Interviewer: The target is a DUF6385 domain-containing protein: MLNSATTLVERRTVLTAEYGTHPYEAGWASEALFFVRTNGEHPELTITPQVSPDGIDWVDHGPSITLAASEELAKLGMTHFGTWIRLHLSGASADESATIFVHLALKG

The starting nanobody, numbered sequentially along its chain, is: EVQLVESGGGLVQPGRSLTLSCAASGFTVSNDWLGWYRQAPGKQRELVAAMLGDGTRLADSVKGRFTISRDNAKNSIYLQMNSLRPEDTALYYCAAHVASDGDPYWGQGTQVTVSS

This is the structural model for those sequences.
């Protein structure tokens, strides 16, 4: 039987520096789709998919995408990730913060 | 119902110690990802410590001063904070990724204030 799930990984999270999202154990799934949505003004954000064997130590898993300052929503799909997944976000600073929501959809 | 309840926060002088506790219900702490985050007003939430099974990690800013541990009998995790500094002042949350439903869970937090 194929499984699916959706979850809100980050709810109204304020970024002022580099940030890794709350980890998700996705070993049962074959594909994942993240959505990053902003609330209010934000700088350009660079979003990098990451994977981990244990939810503790992370490595990059594919090319980054950009959420331009003029955009409010970006998506990022992942396959071949194994077990633990998250996004790493950069571009925010104390002077240029961002408020984000991160949704995750998975299919197995 | 999954719940996380923190305790042990308070006002302390620099250089002193505190132990924070997080009591979990609705799941068993031994098998799931657990962490301590902290957030000061106007600042980004920071992961301070994480634990899965026997694996642990501390943020560089607290390495050598803080320790994370677990008591399976009490279904609780702990953050031992030594050599506290004013920069450690924050609301401290425990958090979990519960494998059975996948959603992140957060406690309400306990305030730690380090001030002379």
């Amino acid at each position: 039987m194929l499984n699916s799930a959706t979850t809100l990984v980050e709810r109204r999270t304020v970024l002022t520096a580099e940030y890794g999202t709350h980890p998700y154990e996705a070993g049962w799934a074959s594909e994942a789709l993240f959505f990053v949505r902003t609330n209010g003004e934000h700088p350009e954000l660079t979003i990098t998919p990451q994977v981990s064997p244990d939810g503790i130590d992370w490595v990059d898993h594919g090319p980054s995408i950009t959420l331009a300052a003029s955009e409010e929503l970006a998506k990022l799909g992942m396959t071949h990730f194994g077990t633990w997944i998250r996004l790493h976000l950069s571009g925010a600073s104390a002077d240029e913060s961002a408020t984000i929501f991160v949704h995750l959809a998975l299919k197995g | 119902e999954v719940q996380l309840v923190e305790s042990g926060g308070g006002l302390v002088q620099p250089g002193r110690s505190l132990t924070l506790s997080c009591a979990a219900s609705g799941f068993t702490v031994s098998n799931d990802w657990l962490g301590w985050y902290r957030q000061a007003p106007g600042k980004q939430r920071e992961l301070v410590a994480a634990m899965l099974g026997d694996g642990t990690r501390l943020a560089d800013s607290v390495k050598g001063r803080f320790t994370i541990s677990r008591d399976n009998a009490k279904n609780s995790i702990y953050l031992q904070m030594n050599s506290l500094r004013p920069e450690d002042t924050a609301l401290y949350y425990c958090a979990a990724h519960v494998a059975s439903d996948g959603d992140p869970y957060w406690g309400q937090g306990t305030q730690v204030t380090v001030s002379s």

All structures and binding outcomes discussed here are computed rather than measured.

The first round is p.Gly55Lys, in the binder's CDR2. What happens?

Designer: Predicted binding is much stronger. The binder's glycine only grazes target Ile56, whereas lysine lies against target Asp54 and Ile56 and forms a salt bridge with Asp57. A long, positively charged side chain seems well suited to this acidic loop. The variant becomes the running best.

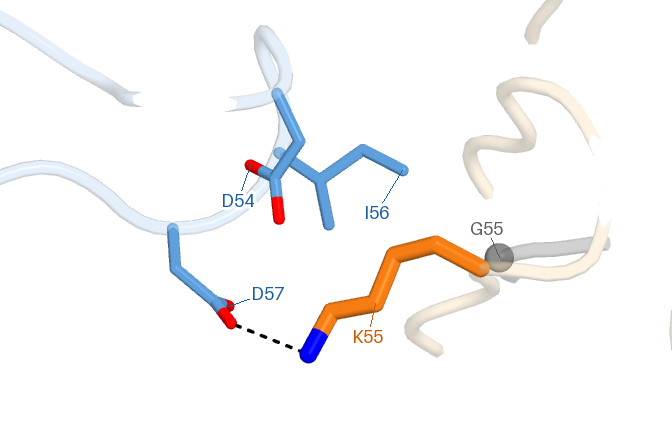
Close-up of p.Gly55Lys with target Asp54, Ile56 and Asp57, showing the old side chain in gray, the new one in orange and target residues in blue. Each close-up shows one of several predicted models, with close polar atoms joined by dashes; only those that persist from model to model count as bonds in the text.

Interviewer: What about p.Trp33Thr, in CDR1?

Designer: It is predicted to bind far worse than the running best. Tryptophan rests against target His22, Pro23, Gly55 and Trp84, and hydrogen bonds to the backbone of that glycine. Threonine is probably too small to span those residues, although the variant cannot be placed reliably enough to read its contacts. Tryptophan stays.

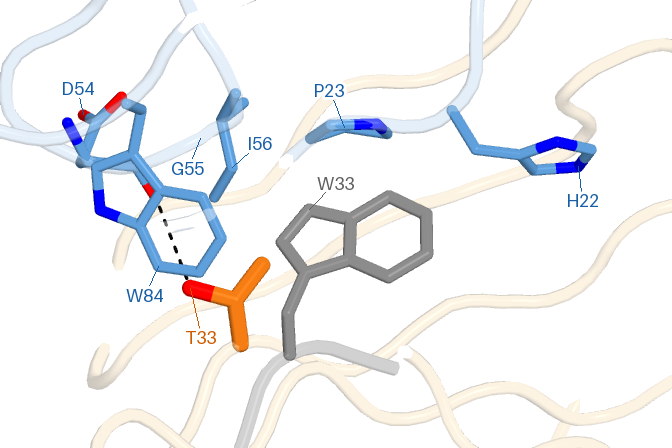
The p.Trp33Thr site with target His22, Pro23, Gly55 and Trp84.

Interviewer: How does p.Trp33Asn + p.Leu52Met fare, changing CDR1 and CDR2 together?

Designer: Predicted affinity falls steeply, and neither replacement is kept. In the running best, binder Leu52 sits against target Asp54 and Trp84, so both changes disturb partners of the same target tryptophan. No dependable bound arrangement emerges, and their separate effects cannot be told apart.

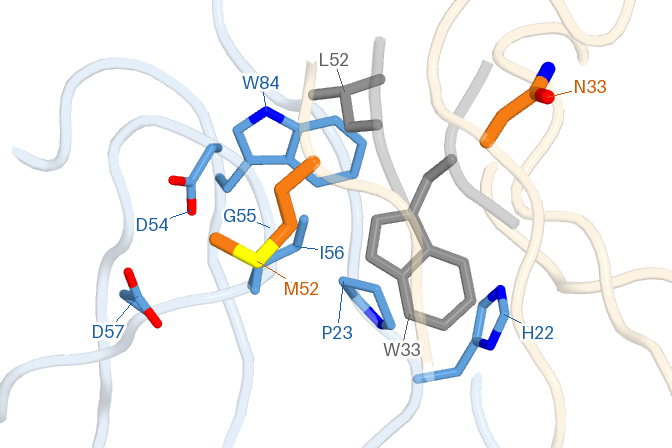
The p.Trp33Asn + p.Leu52Met variant laid onto the running best's pose, with target His22, Pro23, Asp54 and Trp84.

Interviewer: And p.His97Arg, in CDR3?

Designer: That is predicted to be strongly deleterious, so histidine remains. It hydrogen bonds to the backbone of target Pro23 and Glu25 while leaning on Tyr24 and Trp84. Arginine keeps those two aromatic neighbours but loses the bonds. A flexible, charged chain may fit this site less well than a flat ring.

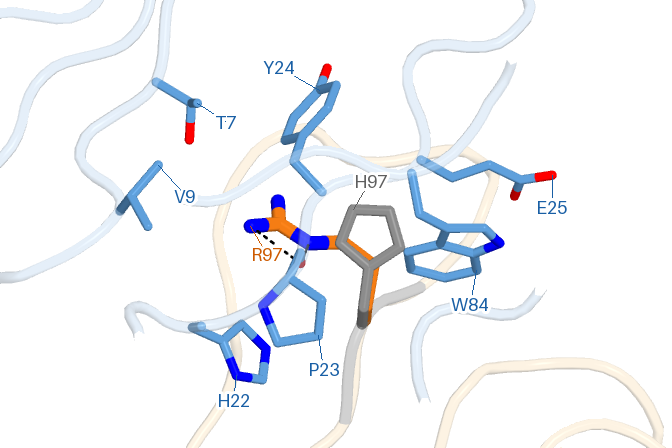
The p.His97Arg site with target Pro23, Tyr24, Glu25 and Trp84.

Interviewer: Back in CDR2, what does p.Lys55Met do?

Designer: It makes predicted binding much weaker. Methionine only brushes target Asp54 and Ile56, and the salt bridge to Asp57 is gone. Since it is nearly as long as lysine but uncharged, the comparison suggests that length alone is not enough here. Lysine is retained.

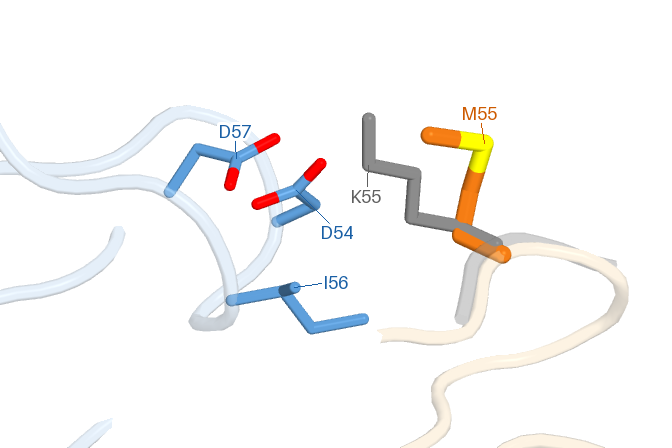
The p.Lys55Met replacement beside target Asp54, Ile56 and Asp57.

Interviewer: What comes of p.Ala96Gly + p.Asp103Glu, both in CDR3?

Designer: The pair is predicted to be neutral and is not carried forward. Binder residue 96 keeps its backbone hydrogen bond to target His22, and glutamate bonds to target Thr7 just as aspartate does. Preserving both interactions plausibly explains why so little changes.

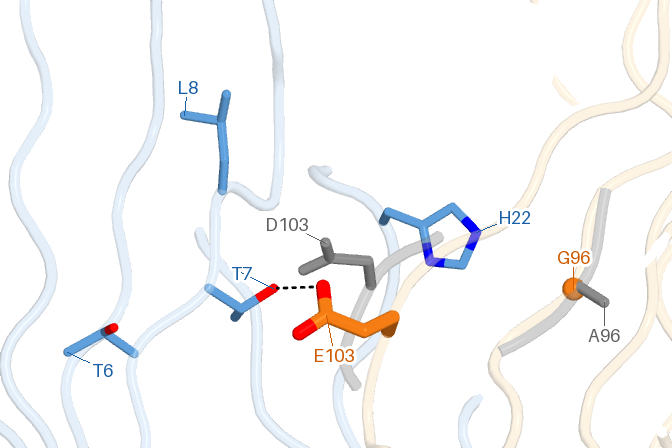
The p.Ala96Gly + p.Asp103Glu pair with target Thr7 and His22.

Interviewer: How about p.Leu52Pro, in CDR2?

Designer: Predicted affinity drops sharply, so leucine stays. Leucine nestles against target Asp54 and Trp84, while the proline variant has no trustworthy position on the target. Proline has less reach, restricts the backbone and lacks an amide hydrogen, so it may both remove packing and distort the loop.

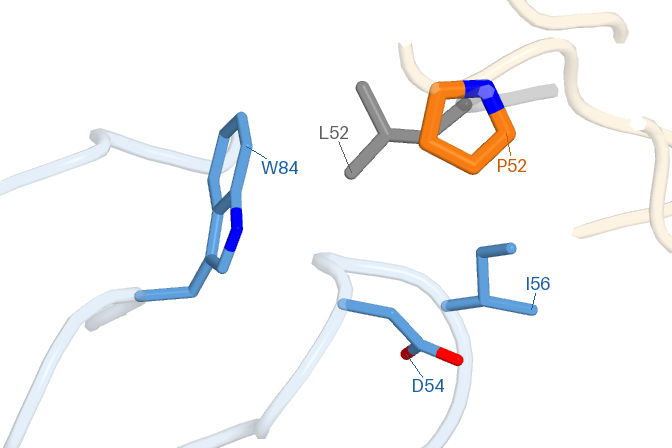
The p.Leu52Pro site with target Asp54, Ile56 and Trp84.

Interviewer: In the same loop, what is the effect of p.Thr56Val?

Designer: Predicted binding is essentially unchanged. Neither threonine nor the similarly shaped valine makes a lasting contact with the target, so the hydroxyl group appears dispensable. The running best keeps threonine.

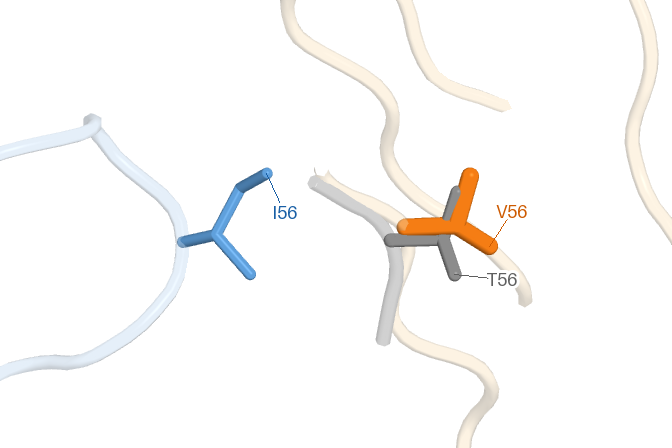
The binder's p.Thr56Val replacement with target Ile56.

Interviewer: What does p.Trp33Val give in CDR1?

Designer: This variant is predicted to bind much worse and is set aside. It yields no reliable complex in which to trace contacts. Valine is hydrophobic, but presumably cannot cover the surface from target His22 to Trp84, and its side chain cannot donate tryptophan's hydrogen bond to target Gly55.

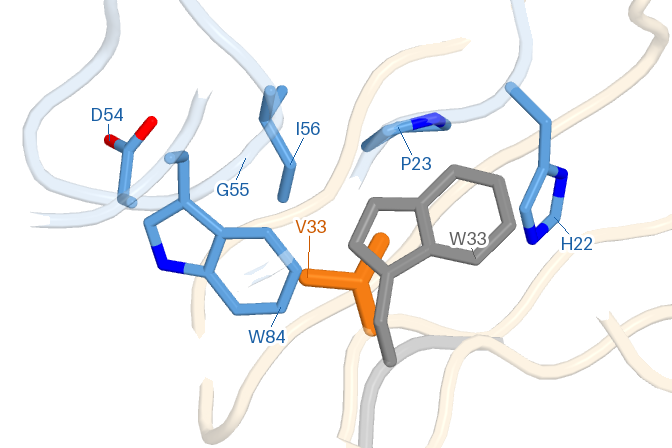
The p.Trp33Val site with target His22, Pro23, Gly55 and Trp84.

Interviewer: The next round pairs p.His97Tyr + p.Gly102Asn in CDR3. How does it compare?

Designer: Predicted affinity holds about level, and the running best stands. Tyrosine lies against target Tyr24, Glu25 and Trp84, keeping the hydrogen bond to the Glu25 backbone but not the one to Pro23. Binder Gly102 only skims target Thr7 and Tyr24, whereas asparagine there gains a backbone hydrogen bond to Tyr24. The replacements could each be neutral or could offset one another.

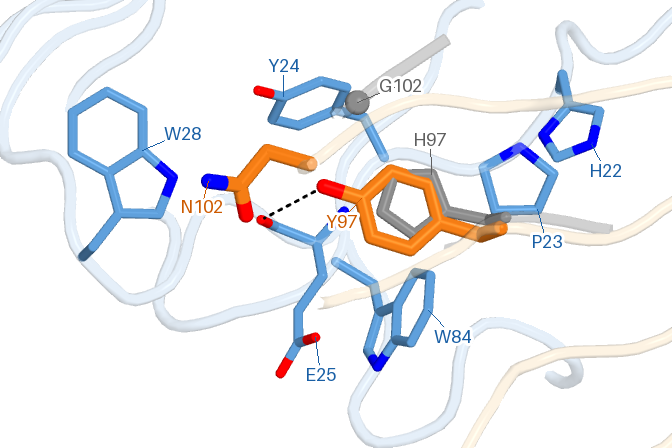
The p.His97Tyr + p.Gly102Asn pair with target Pro23, Tyr24, Glu25 and Trp84.

Interviewer: And p.Lys55His, in CDR2?

Designer: Predicted binding is weaker, so lysine stays. Histidine still touches target Ile56 and hydrogen bonds to Asp54 and Asp57, but forms no salt bridge. Elsewhere, binder Tyr37 gains contact with target His22, while binder Leu52 loses target Trp84. Histidine is mostly uncharged at neutral pH, and its hydrogen bonds seem to replace only part of what lysine offers.

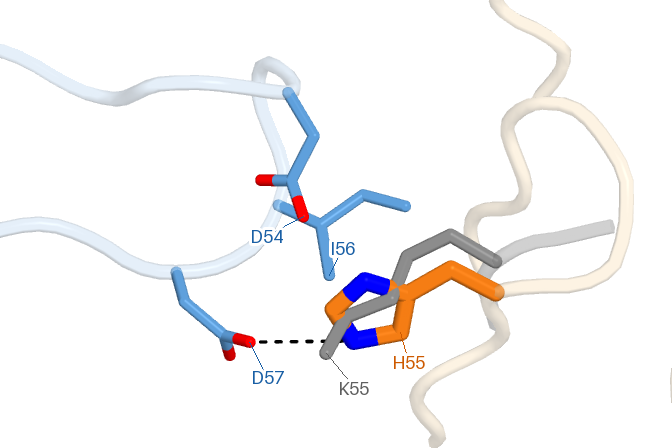
The p.Lys55His replacement beside target Asp54, Ile56 and Asp57.

Interviewer: What happens with p.His97Phe, in CDR3?

Designer: It is predicted to bind better and becomes the running best. Phenylalanine gives up both of histidine's hydrogen bonds and settles against target Tyr24, Glu25 and Trp84. Target Tyr24 also gains a backbone hydrogen bond with binder Gly102 and packing from binder Pro104. Aromatic fit therefore seems to matter more than the original bonds, whose loss is unlikely by itself to explain the arginine result.

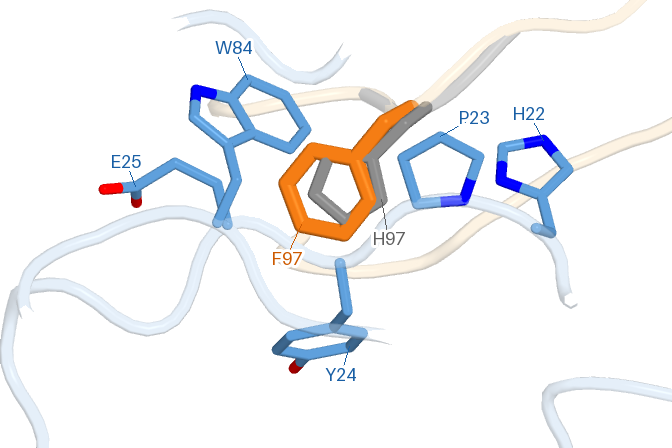
The p.His97Phe site with target Pro23, Tyr24, Glu25 and Trp84.

Interviewer: Further along CDR3, how does p.Gly102Glu + p.Asp103Ile do?

Designer: Together they are predicted to be highly deleterious, and both are dropped. Glutamate keeps the backbone bond to target Tyr24 and adds packing and a hydrogen bond with Trp28. Isoleucine loses aspartate's bond to target Thr7 and finds no stable partner. That loss may outweigh the gains, but the glutamate's charge could also be at fault.

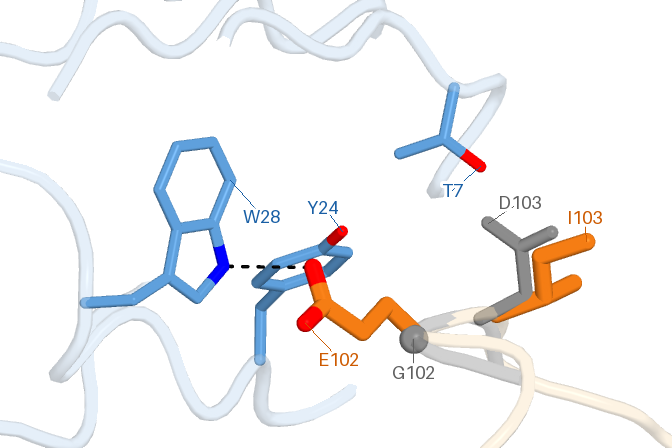
The p.Gly102Glu + p.Asp103Ile pair with target Thr7, Tyr24 and Trp28.

Interviewer: What about p.Ala99Thr, also in CDR3?

Designer: It is predicted to be neutral. Neither residue engages the target consistently, which probably leaves the extra bulk and hydroxyl group with little to affect. Alanine remains.

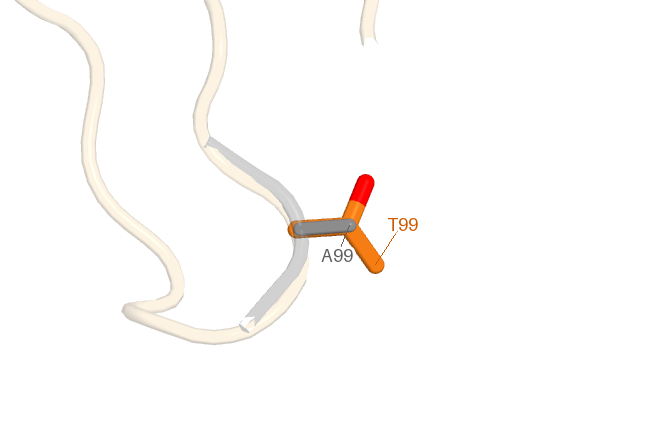
The p.Ala99Thr site, with no target residue near enough to be drawn.

Interviewer: How does p.Trp33Arg turn out in CDR1?

Designer: Predicted affinity falls a long way, and tryptophan is kept. Arginine retains contact with target Gly55 and Trp84, including the backbone hydrogen bond, but not with His22 or Pro23. Binder Phe97 picks up those two while losing target Tyr24, and hydrogen bonds to target Thr13 and His22 disappear. Even a long hydrogen bond donor appears unable to stand in for the broad indole ring.

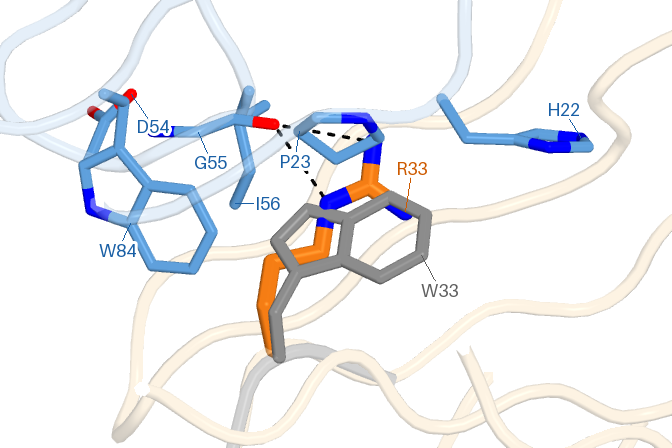
The p.Trp33Arg site with target His22, Pro23, Gly55 and Trp84.

Interviewer: And p.Gly102Arg + p.Pro104Ser, in CDR3?

Designer: Predicted affinity rises, making this the running best. Arginine keeps the backbone bond to target Tyr24 and lies against Trp28, whose ring may favor a positive neighbour. Serine trades proline's packing against target His22 and Tyr24 for a hydrogen bond to His22. The binder's framework Tyr37 also touches and bonds to that histidine, though losses include the bonds from binder Ala96 to target His22 and binder Arg45 to target Thr13. Neither replacement is tested alone, so the credit belongs to the pair.

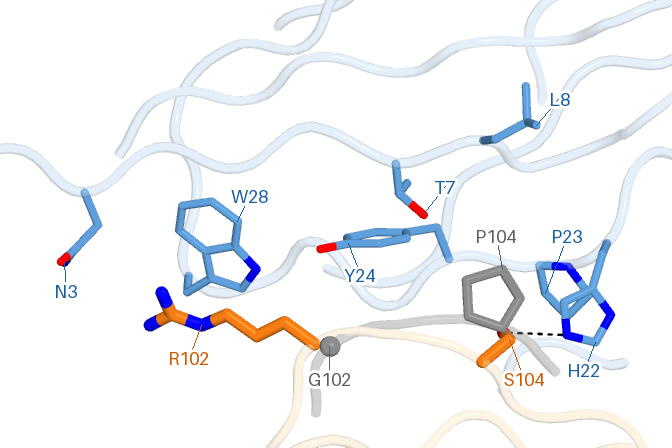
The p.Gly102Arg + p.Pro104Ser pair with target His22, Tyr24 and Trp28.

Interviewer: Which design comes out best overall?

Designer: The one carrying p.Gly55Lys + p.His97Phe + p.Gly102Arg + p.Pro104Ser. It is predicted to bind far better than the start, and its interface is modelled with confidence.

Its sequence is: EVQLVESGGGLVQPGRSLTLSCAASGFTVSNDWLGWYRQAPGKQRELVAAMLGDKTRLADSVKGRFTISRDNAKNSIYLQMNSLRPEDTALYYCAAFVASDRDSYWGQGTQVTVSS

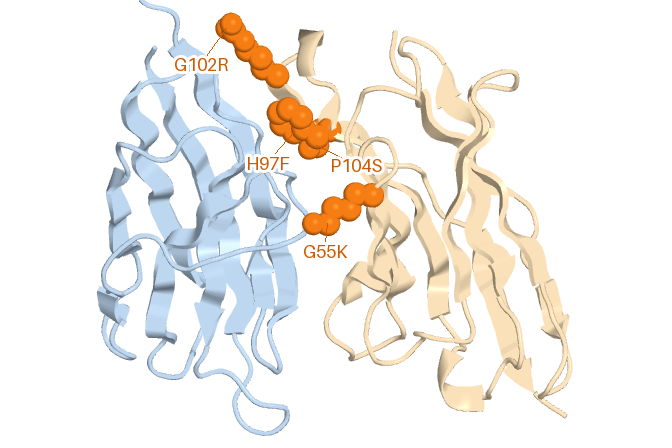
The whole final complex, with the target in pale blue, the binder in pale orange and the side chains that differ from the start as orange spheres.

Interviewer: So what does this target want from a binder?

Designer: The predictions favor aromatic rings on the surface formed by target His22, Pro23, Tyr24 and Trp84. That means tryptophan at binder position 33 and phenylalanine at 97, with leucine nearby at 52. They also favor a positive charge at binder position 55, where lysine in the final model bridges to both target Asp54 and Asp57, alongside binder Arg57.

In CDR3, they favor Arg102 and Ser104 together, facing target Trp28 and His22 respectively, and probably a side chain at 103 that can hydrogen bond to target Thr7. In the framework, binder Gln44 bonds to the target backbone from Thr16 to Glu18 and binder Arg45 pairs with target Glu10, though no round tests either. Binder positions 56 and 99 seem indifferent to the modest changes tried.

On the binder, the predictions argue against small residues or arginine at 33, proline at 52, loss of charge at 55, arginine at 97, and glutamate at 102 combined with isoleucine at 103.